Tuning a minibinder against the MOB-like protein phocein

The target was the MOB-like protein phocein, with this sequence: MVMAEGTAVLRRNRPGTKAQDFYNWPDESFEEMDSTLAVQQYIQQNIRADCSNIDKILEPPEGQDEGVWKYEHLRQFCLELNGLAVKLQSECHPDTCTQMTATEQWIFLCAAHKTPKECPAIDYTRHTLDGAACLLNSNKYFPSRVSIKESSVAKLGSVCRRIYRIFSHAYFHHRQIFDEYENETFLCHRFTKFVMKYNLMSKDNLIVPILEEEVQNSVSGGE

The starting design was a 64-residue minibinder: QPLTEDEMIVHALVDLAQSNPGDQRIARRTRDAYKRLSRTTKDPYIKREAKRQTRFWERNNLRQ

The two are predicted to dock like this:
């Protein structure tokens, strides 16, 4: 019996898994997967097959509960954002990135405290990812992986808004690291399409021009 | 540790303001929530931080 891991809530890509290890699992059809982990495995399998095929990755299988689909994608984004956070550590230091910012006018306050306050960007990043993992693994808000309460689905938008700031900080302040990770993973591109598809963030908050990079280059060249 | 009501209100308004950049109504509500927290809290650290954040939200977010 090769289904022993399917009877437990043992996830294949646990928090801390590095990006190069995310896809260390054999392929299975959706129907053959363990029902408790099937959505997670399906998403990871599609990412492994072609991480640039964002529309395919975001297309739920027939009959898939939308709340669970959103939930499992958000868990996957948090997992892959840990990979970006590890790379950011090489450049994003507390004494040079003393605040979490995107553009100079936008200072993001860390919610991991009794009152929101400034944190160095790398600390903000760690606190935000740790807080997202804690919330998404909370038995109080997410006691089941086969159905998600409507009130708990609403919390996904708040997580999306907070973790997005990691992308925007990396883009505006650590561009080479952002570009290298994005070229490898298409993570920010996929996240942007995900939140737009499910109306989890307004377009005005999607300040990384990930879908518009082609236009920017054309304008500079078209003169 | 559980947040007080005023602390929860501040958290909610900061999240809303940072999700709606340029919205002066939300920024003013956020500043006012910090100001209220600075007056009602019994914790001297939180009082000092809330006063600092009141000035921060006045200068950096209400000018947009």
């Amino acid at each position: 019996m090769v289904m022993a891991e399917g009877t437990a809530v043992l996830r294949r890509n646990r928090p801390g898994t590095k990006a190069q290890d995310f896809y260390n699992w054999p392929d299975e059809s959706f129907e053959e997967m363990d029902s408790t982990l099937a959505v997670q495995q399906y998403i990871q399998q599609n990412i492994r097959a072609d991480c640039s095929n964002i529309d395919k990755i975001l297309e739920p299988p027939e009959g898939q509960d939308e709340g669970v689909w959103k939930y499992e994608h958000l868990r996957q984004f948090c997992l892959e954002l840990n990979g970006l956070a590890v790379k950011l550590q090489s450049e994003c230091h507390p004494d040079t990135c003393t605040q979490m910012t995107a553009t100079e006018q936008w200072i993001f306050l860390c919610a991991a405290h009794k009152t929101p306050k400034e944190c160095p960007a790398i600390d903000y990043t760690r606190h935000t990812l740790d807080g997202a993992a804690c919330l998404l693994n909370s038995n109080k808000y997410f006691p089941s992986r086969v159905s998600i309460k409507e009130s708990s689905v609403a919390k996904l938008g708040s997580v999306c808004r907070r973790i997005y700031r990691i992308f925007s900080h990396a883009y505006f302040h650590h561009r080479q690291i952002f570009d290298e990770y994005e070229n490898e993973t298409f993570l920010c591109h996929r996240f942007t399409k995900f939140v737009m598809k499910y109306n989890l963030m307004s377009k005005d908050n999607l300040i990384v021009p990930i879908l518009e990079e082609e236009v920017q280059n054309s304008v500079s060249g078209g003169e | 540790q559980p947040l007080t009501e005023d602390e929860m209100i501040v958290h909610a308004l900061v999240d809303l303001a940072q999700s709606n950049p340029g919205d002066q109504r939300i920024a003013r509500r956020t500043r006012d929530a910090y100001k209220r927290l600075s007056r009602t809290t019994k914790d001297p650290y939180i009082k000092r931080e809330a006063k600092r954040q009141t000035r921060f939200w006045e200068r950096n977010n209400l000018r947009q």

The site had two parts. One was a stretch of target loop running from W106 to E118, which combined hydrophobic side chains such as F108, L109 and P116 with the charged K114, K117 and E118. The other was a helical patch carrying R161, R162 and R165, with N205 nearby. The binder's first helix reached both parts, while its second and third helices met the loop.

All structures and binding effects described here came from computation, and none was measured in a laboratory. Each round was compared with the parent sequence, meaning the best design up to that point. Throughout, residues numbered 1 to 64 are the binder's, and those with higher numbers are the target's.

1. The first round changed D to E at position 15, in the first helix, where the aspartate formed salt bridges with the target's R161 and R162. Predicted affinity was higher, and the variant became the parent sequence. E15 kept those partners and also reached R165. Glutamate carries the same charge on a side chain one carbon longer, which probably let it sit better among the arginines.

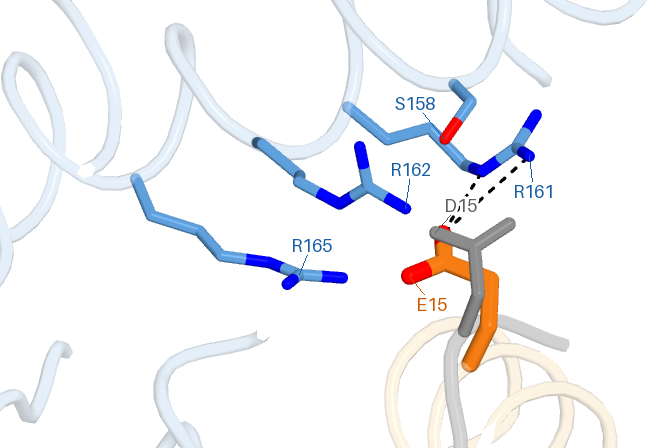
D to E at position 15 beside target S158, R161, R162 and R165, with the old side chain in gray, the new one in orange and the target's residues in blue. These views use one predicted model apiece and draw its polar contacts as dashes; the discussion ignores those that don't recur across predictions.

2. Next came Q to L at position 53, in the third helix. The glutamine had made a hydrogen bond to the target's E118. This change gave a much higher predicted affinity and was carried forward. L53 rested against K117, and the binder's W57 and N61 came into contact with W106, although V14 lost L109 and Y45 lost its hydrogen bond to K117. A lysine has a long hydrocarbon stem beneath its charge, and covering that stem may have been worth more than an exposed hydrogen bond.

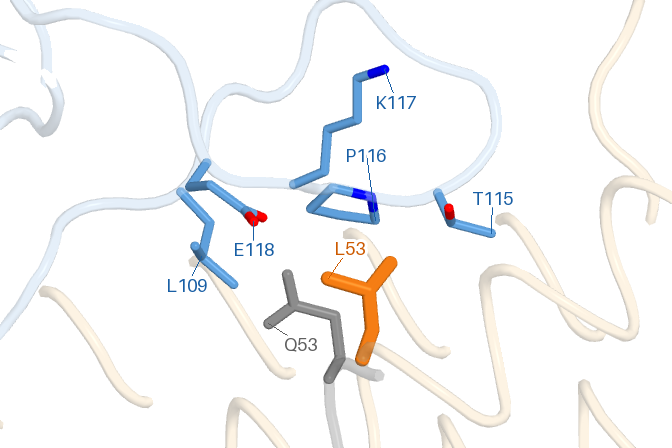
Q to L at position 53, with target L109, T115, P116, K117 and E118.

3. This round paired Q to K at position 18 with L to Y at position 37. In the first helix, Q18 lay against the target's W106 and F108 and hydrogen-bonded to the backbone of L109. In the second, L37 touched T115. Predicted affinity fell sharply, and both changes were dropped. The variant could not be placed reliably on the target, so its contacts were unknown. A charge beside the aromatic rings or a bulky ring beside T115 could each have caused trouble, and this round could not separate them.

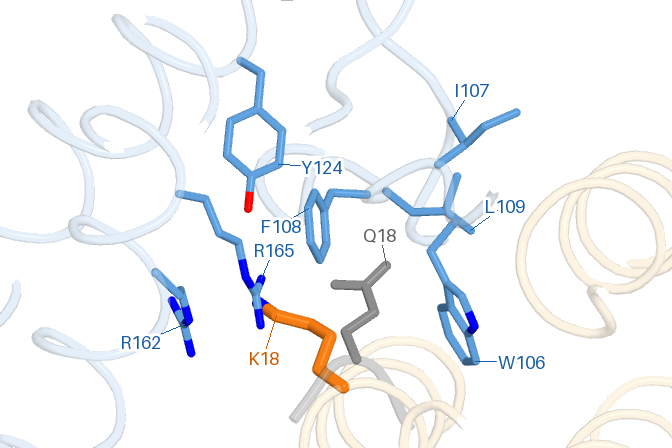
Q to K at position 18, with the variant overlaid on the parent's pose near target W106, F108, L109, R162 and R165.

4. The loop after the first helix received P to H at position 21, where the proline leaned on the target's W106. The variant had lower predicted affinity and was set aside. H21 touched both W106 and F108, but Q18 lost W106 and E15 lost its salt bridge to R165. Proline restricts the backbone, so it may have been holding the end of the helix in a useful shape.

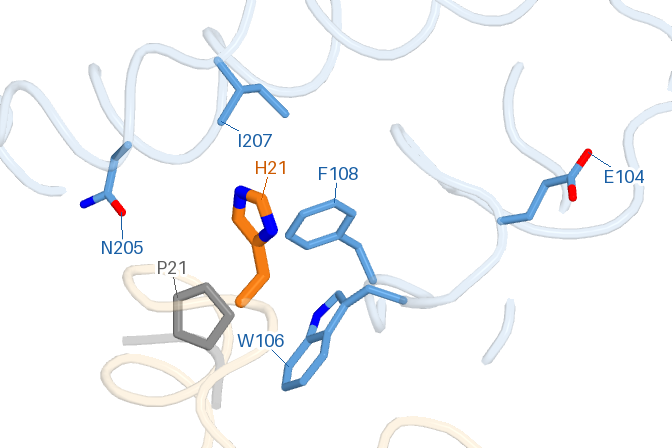
P to H at position 21, near target W106, F108 and N205.

5. Position 53 was changed again, this time from L to F. The leucine had been in contact with the target's K117. Predicted affinity went down, so the leucine stayed. The ring spread across L109, K117 and E118, while the binder's F56 lost L109 and L37 lost T115. The larger side chain seemed to gain its contacts at its neighbors' expense, suggesting that size mattered here as well as hydrophobicity.

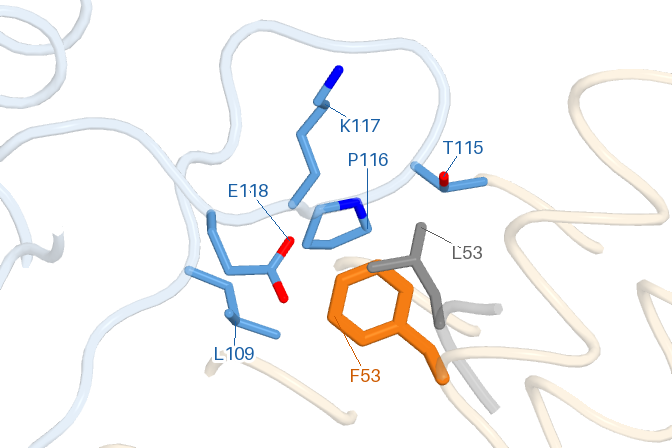
L to F at position 53, with target L109, T115, P116, K117 and E118.

6. In the third helix, the change was E to L at position 49. The glutamate only grazed the target's T115 and K117. The result was a lower predicted affinity, and the parent sequence was kept. L49 settled against both residues, but L37 lost T115 and P2 lost its backbone hydrogen bond to K114. Removing a negative charge near the target's lysines may have cost more than the new packing returned.

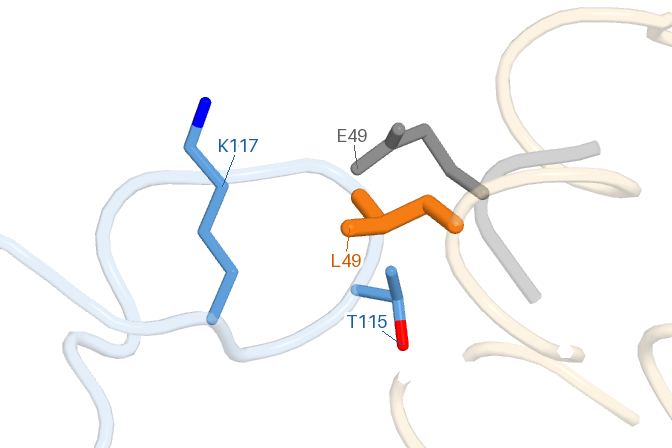
E to L at position 49, beside target T115 and K117.

7. This round changed R to Q at position 52, a third-helix arginine that formed a salt bridge with the target's E118. Predicted affinity was lower, and the change was not kept. Q52 found no lasting partner on the target. The binder's E49 picked up a salt bridge to K117, but that apparently did not make up for the lost charge pair.

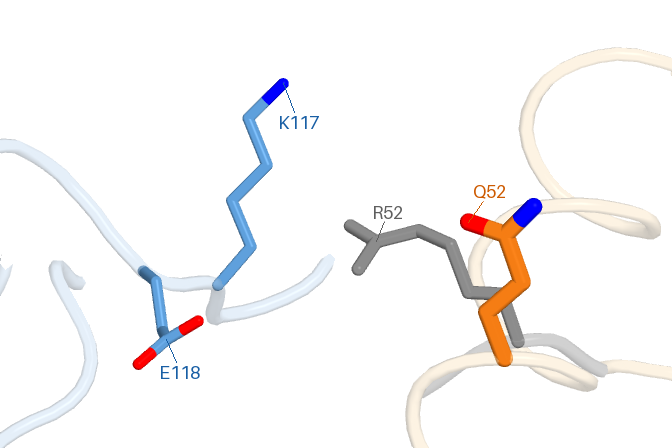
R to Q at position 52, with target K117 and E118.

8. Two changes came together: Q to F at position 1 and R to E at position 52. Q1, at the binder's tip, brushed the target's K114, and R52 paired with E118. With much lower predicted affinity, the variant was discarded. F1 scarcely reached A112, E52 made no stable contact, and the binder's W57 and N61 both lost W106. An acid facing E118 would be expected to repel it, which fitted the previous round, but the phenylalanine may have contributed too.

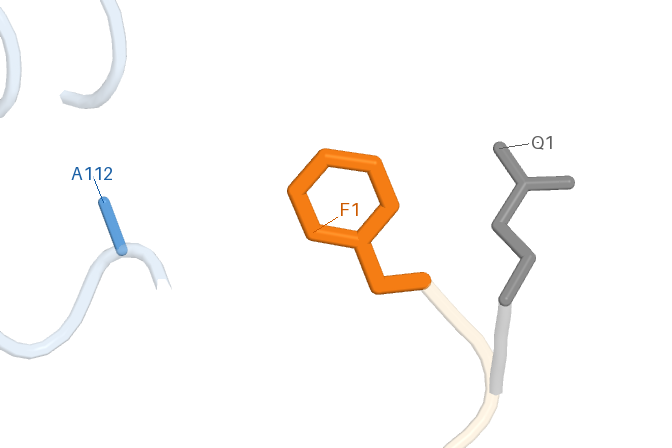
Q to F at position 1 near target A112, with the old binder overlaid on the new pose.

9. Another pair followed, R to K at position 29 and N to W at position 61. R29, in the second helix, had no regular contact with the target, while N61, in the third, touched W106. Predicted affinity rose, and both changes entered the parent sequence. K29 stayed clear of the target. W61 lay against W106 and F108 and hydrogen-bonded to the backbone of I107, although Q18 and W57 lost W106. The contacts pointed to the tryptophan as the likelier cause, but neither change was tested alone.

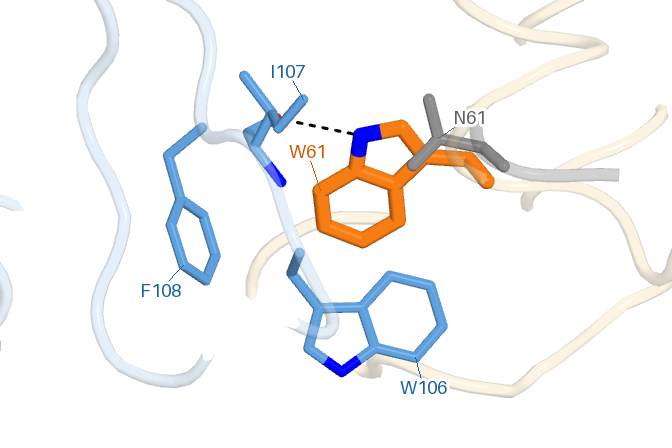
N to W at position 61, with target W106, I107 and F108.

10. The next change was T to A at position 54, a third-helix residue with no consistent target contact. Predicted affinity was essentially unchanged, and the threonine was retained. The alanine did not engage the target either. It generally suits a helix better than threonine does, but no benefit showed here.

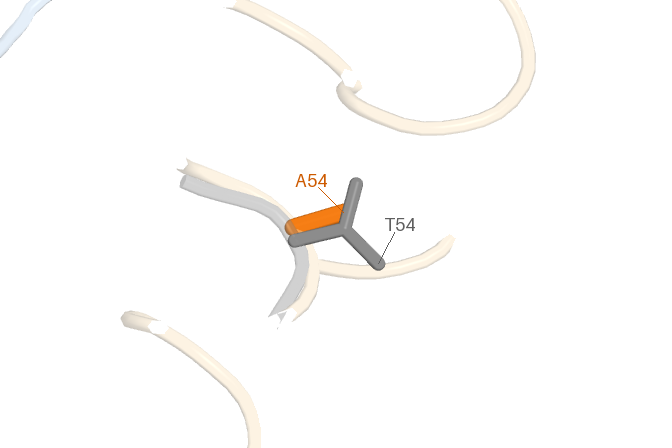
T to A at position 54, with no target residue close enough to be drawn.

11. In the second helix, L to I at position 37 replaced a leucine that touched the target's T115. Predicted affinity dropped steeply, and the leucine stayed. I37 still touched T115, but V10 moved from P116 to T115, and W61 lost both W106 and its hydrogen bond to I107. The local contact did not explain so large an effect. Isoleucine branches closer to the backbone, which may have disturbed how the binder's helices fitted together.

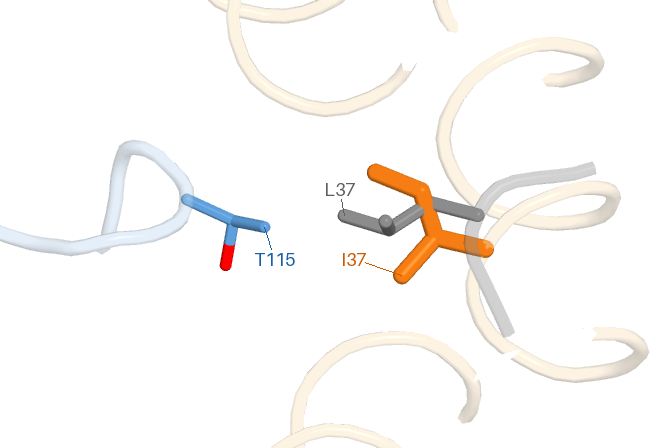
L to I at position 37, beside target T115.

12. This round tried F to N at position 56, in the third helix, where the ring covered the target's I107, L109 and E118. Predicted affinity came out far lower, so the change was rejected. N56 hydrogen-bonded to E118 but gave up the hydrophobic contacts, and W61 lost its hold on I107 and F108. A small polar group was probably a poor cover for this greasy part of the loop.

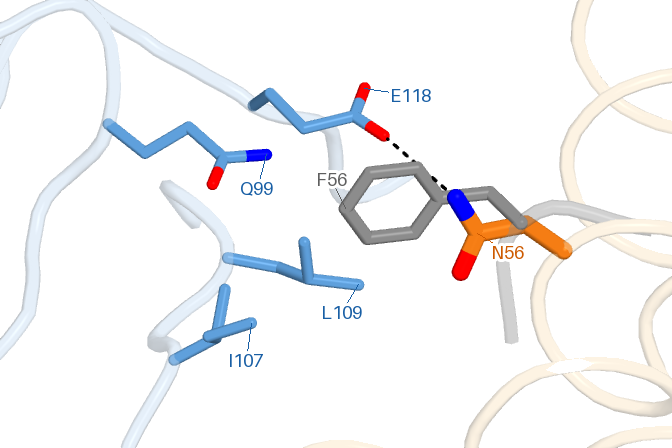
F to N at position 56, with target Q99, I107, L109 and E118.

13. Position 61 then went from W to H. The tryptophan had touched the target's W106 and F108 and hydrogen-bonded to the backbone of I107. Predicted affinity was higher, making this the new parent sequence. H61 gave up F108 but kept the W106 contact and the hydrogen bond, and the binder's A17, Q18 and W57 all closed in on W106. The smaller ring seemed to do the essential job while leaving room for its neighbors.

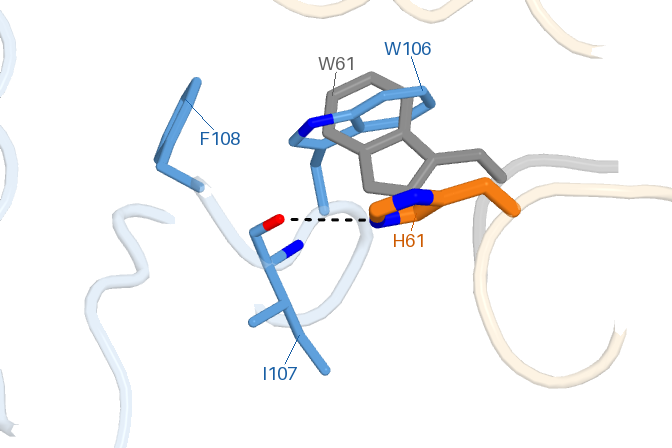
W to H at position 61, with target W106, I107 and F108.

14. This round combined K to R at position 29 with H to K at position 61. K29 made no steady contact, while H61 met the target's W106 and the backbone of I107. The pair lowered predicted affinity, and neither change was kept. R29 remained off the interface, and K61 preserved the histidine's contacts. However, A17 lost W106, and Y34 and L53 lost T115. A flexible lysine may have supported this region less well than a ring, though the effect of position 29 could not be separated out.

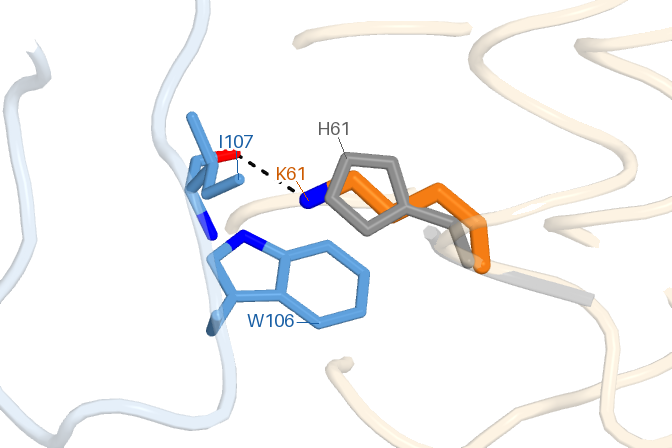
H to K at position 61, beside target W106 and I107.

15. Back in the first helix, the change was S to E at position 19. The serine hydrogen-bonded to the target's R161 and, through its backbone, to N205. Predicted affinity stayed about the same, and the parent sequence stood. E19 lay along R161, formed a salt bridge with it and kept the bond to N205. The charge pair may only have offset the cost of ordering a longer side chain and stripping away its water.

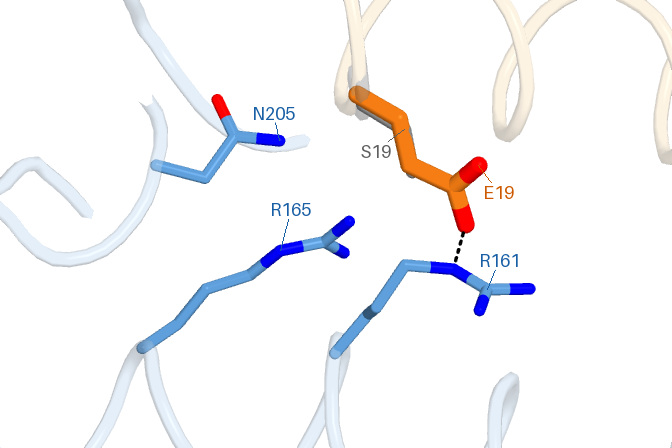
S to E at position 19, with target R161, R165 and N205.

16. Also in the first helix came H to W at position 11. The histidine nestled against the target's A111 and P116 and hydrogen-bonded to the backbone of H113 and K114. Much lower predicted affinity followed, and the histidine was kept. W11 touched A111, T115 and P116 but made neither hydrogen bond. The binder's P2 and L3 also lost K114, and E15 lost R165. The larger ring probably could not fit against the loop in a way that satisfied its backbone.

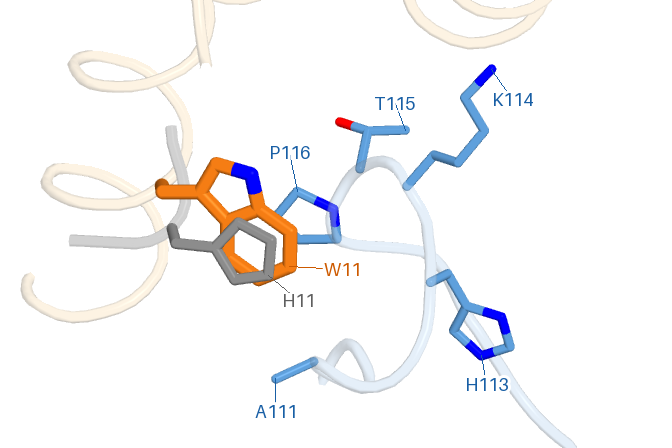
H to W at position 11, with target A111, H113, K114, T115 and P116.

17. This round changed H to D at position 61, where the histidine touched the target's W106 and bonded to the backbone of I107. Predicted affinity was far lower, and the change was dropped. D61 had no stable target contact, A17 and Q18 lost W106, and S19 lost its hydrogen bond to R161. Tryptophan, histidine and lysine can all donate a side-chain hydrogen bond, whereas a charged aspartate cannot. It was probably also too short and polar to rest against W106.

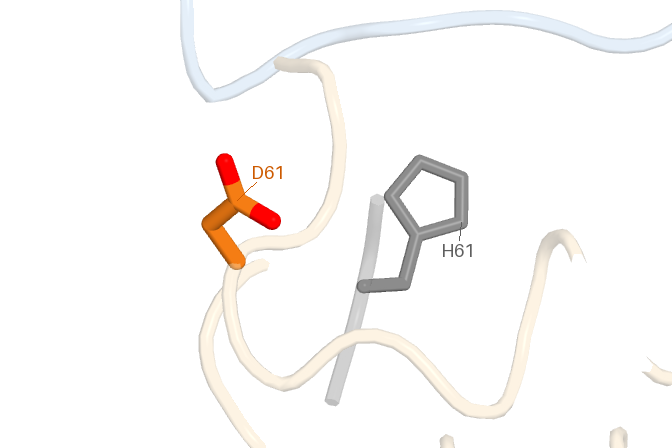
H to D at position 61, with the old binder overlaid on the new pose and no target residue close enough to be drawn.

The best design overall was the one from round 13. It differed from the start by D to E at position 15, R to K at position 29, Q to L at position 53 and N to H at position 61. Its predicted affinity was much higher than the starting design's, and its interface was modelled with confidence.

The final sequence was: QPLTEDEMIVHALVELAQSNPGDQRIARKTRDAYKRLSRTTKDPYIKREAKRLTRFWERNHLRQ

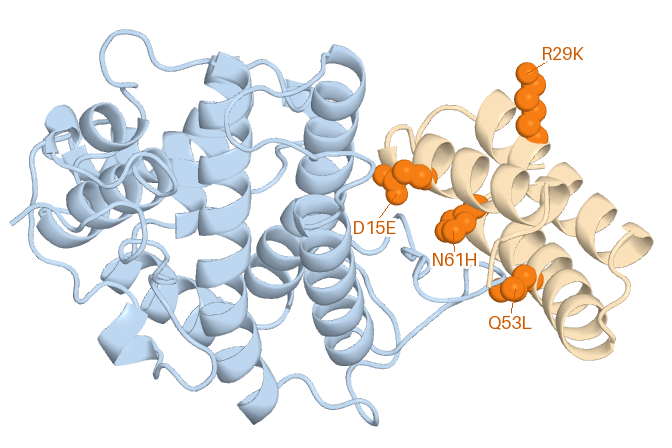
The whole final complex, with the target in pale blue, the binder in pale orange and the side chains that differ from the start as orange spheres.

Along the target's loop, the predictions favored hydrophobic cover of the right size: leucine at binder position 53 against T115 and K117, phenylalanine at 56 over I107 and L109, and leucine at 37. They also favored compact rings able to hydrogen-bond to the loop's backbone, with histidine at 11 for H113 and K114 and histidine at 61 for I107. Around the target's W106, the preferred arrangement left room for the binder's A17, Q18, P21 and W57 alongside H61.

For the charged parts of the site, the predictions favored glutamate at position 15, facing the target's arginines, and arginine at 52, facing E118. Positions 19 and 54 tolerated the changes tried. The things to avoid were larger rings at 11 and 53, isoleucine at 37, a small polar residue at 56, aspartate at 61, and removing the proline at 21 or the charges at 49 and 52. A side chain that touched more of the target often lowered predicted affinity when its neighbors lost contacts in return.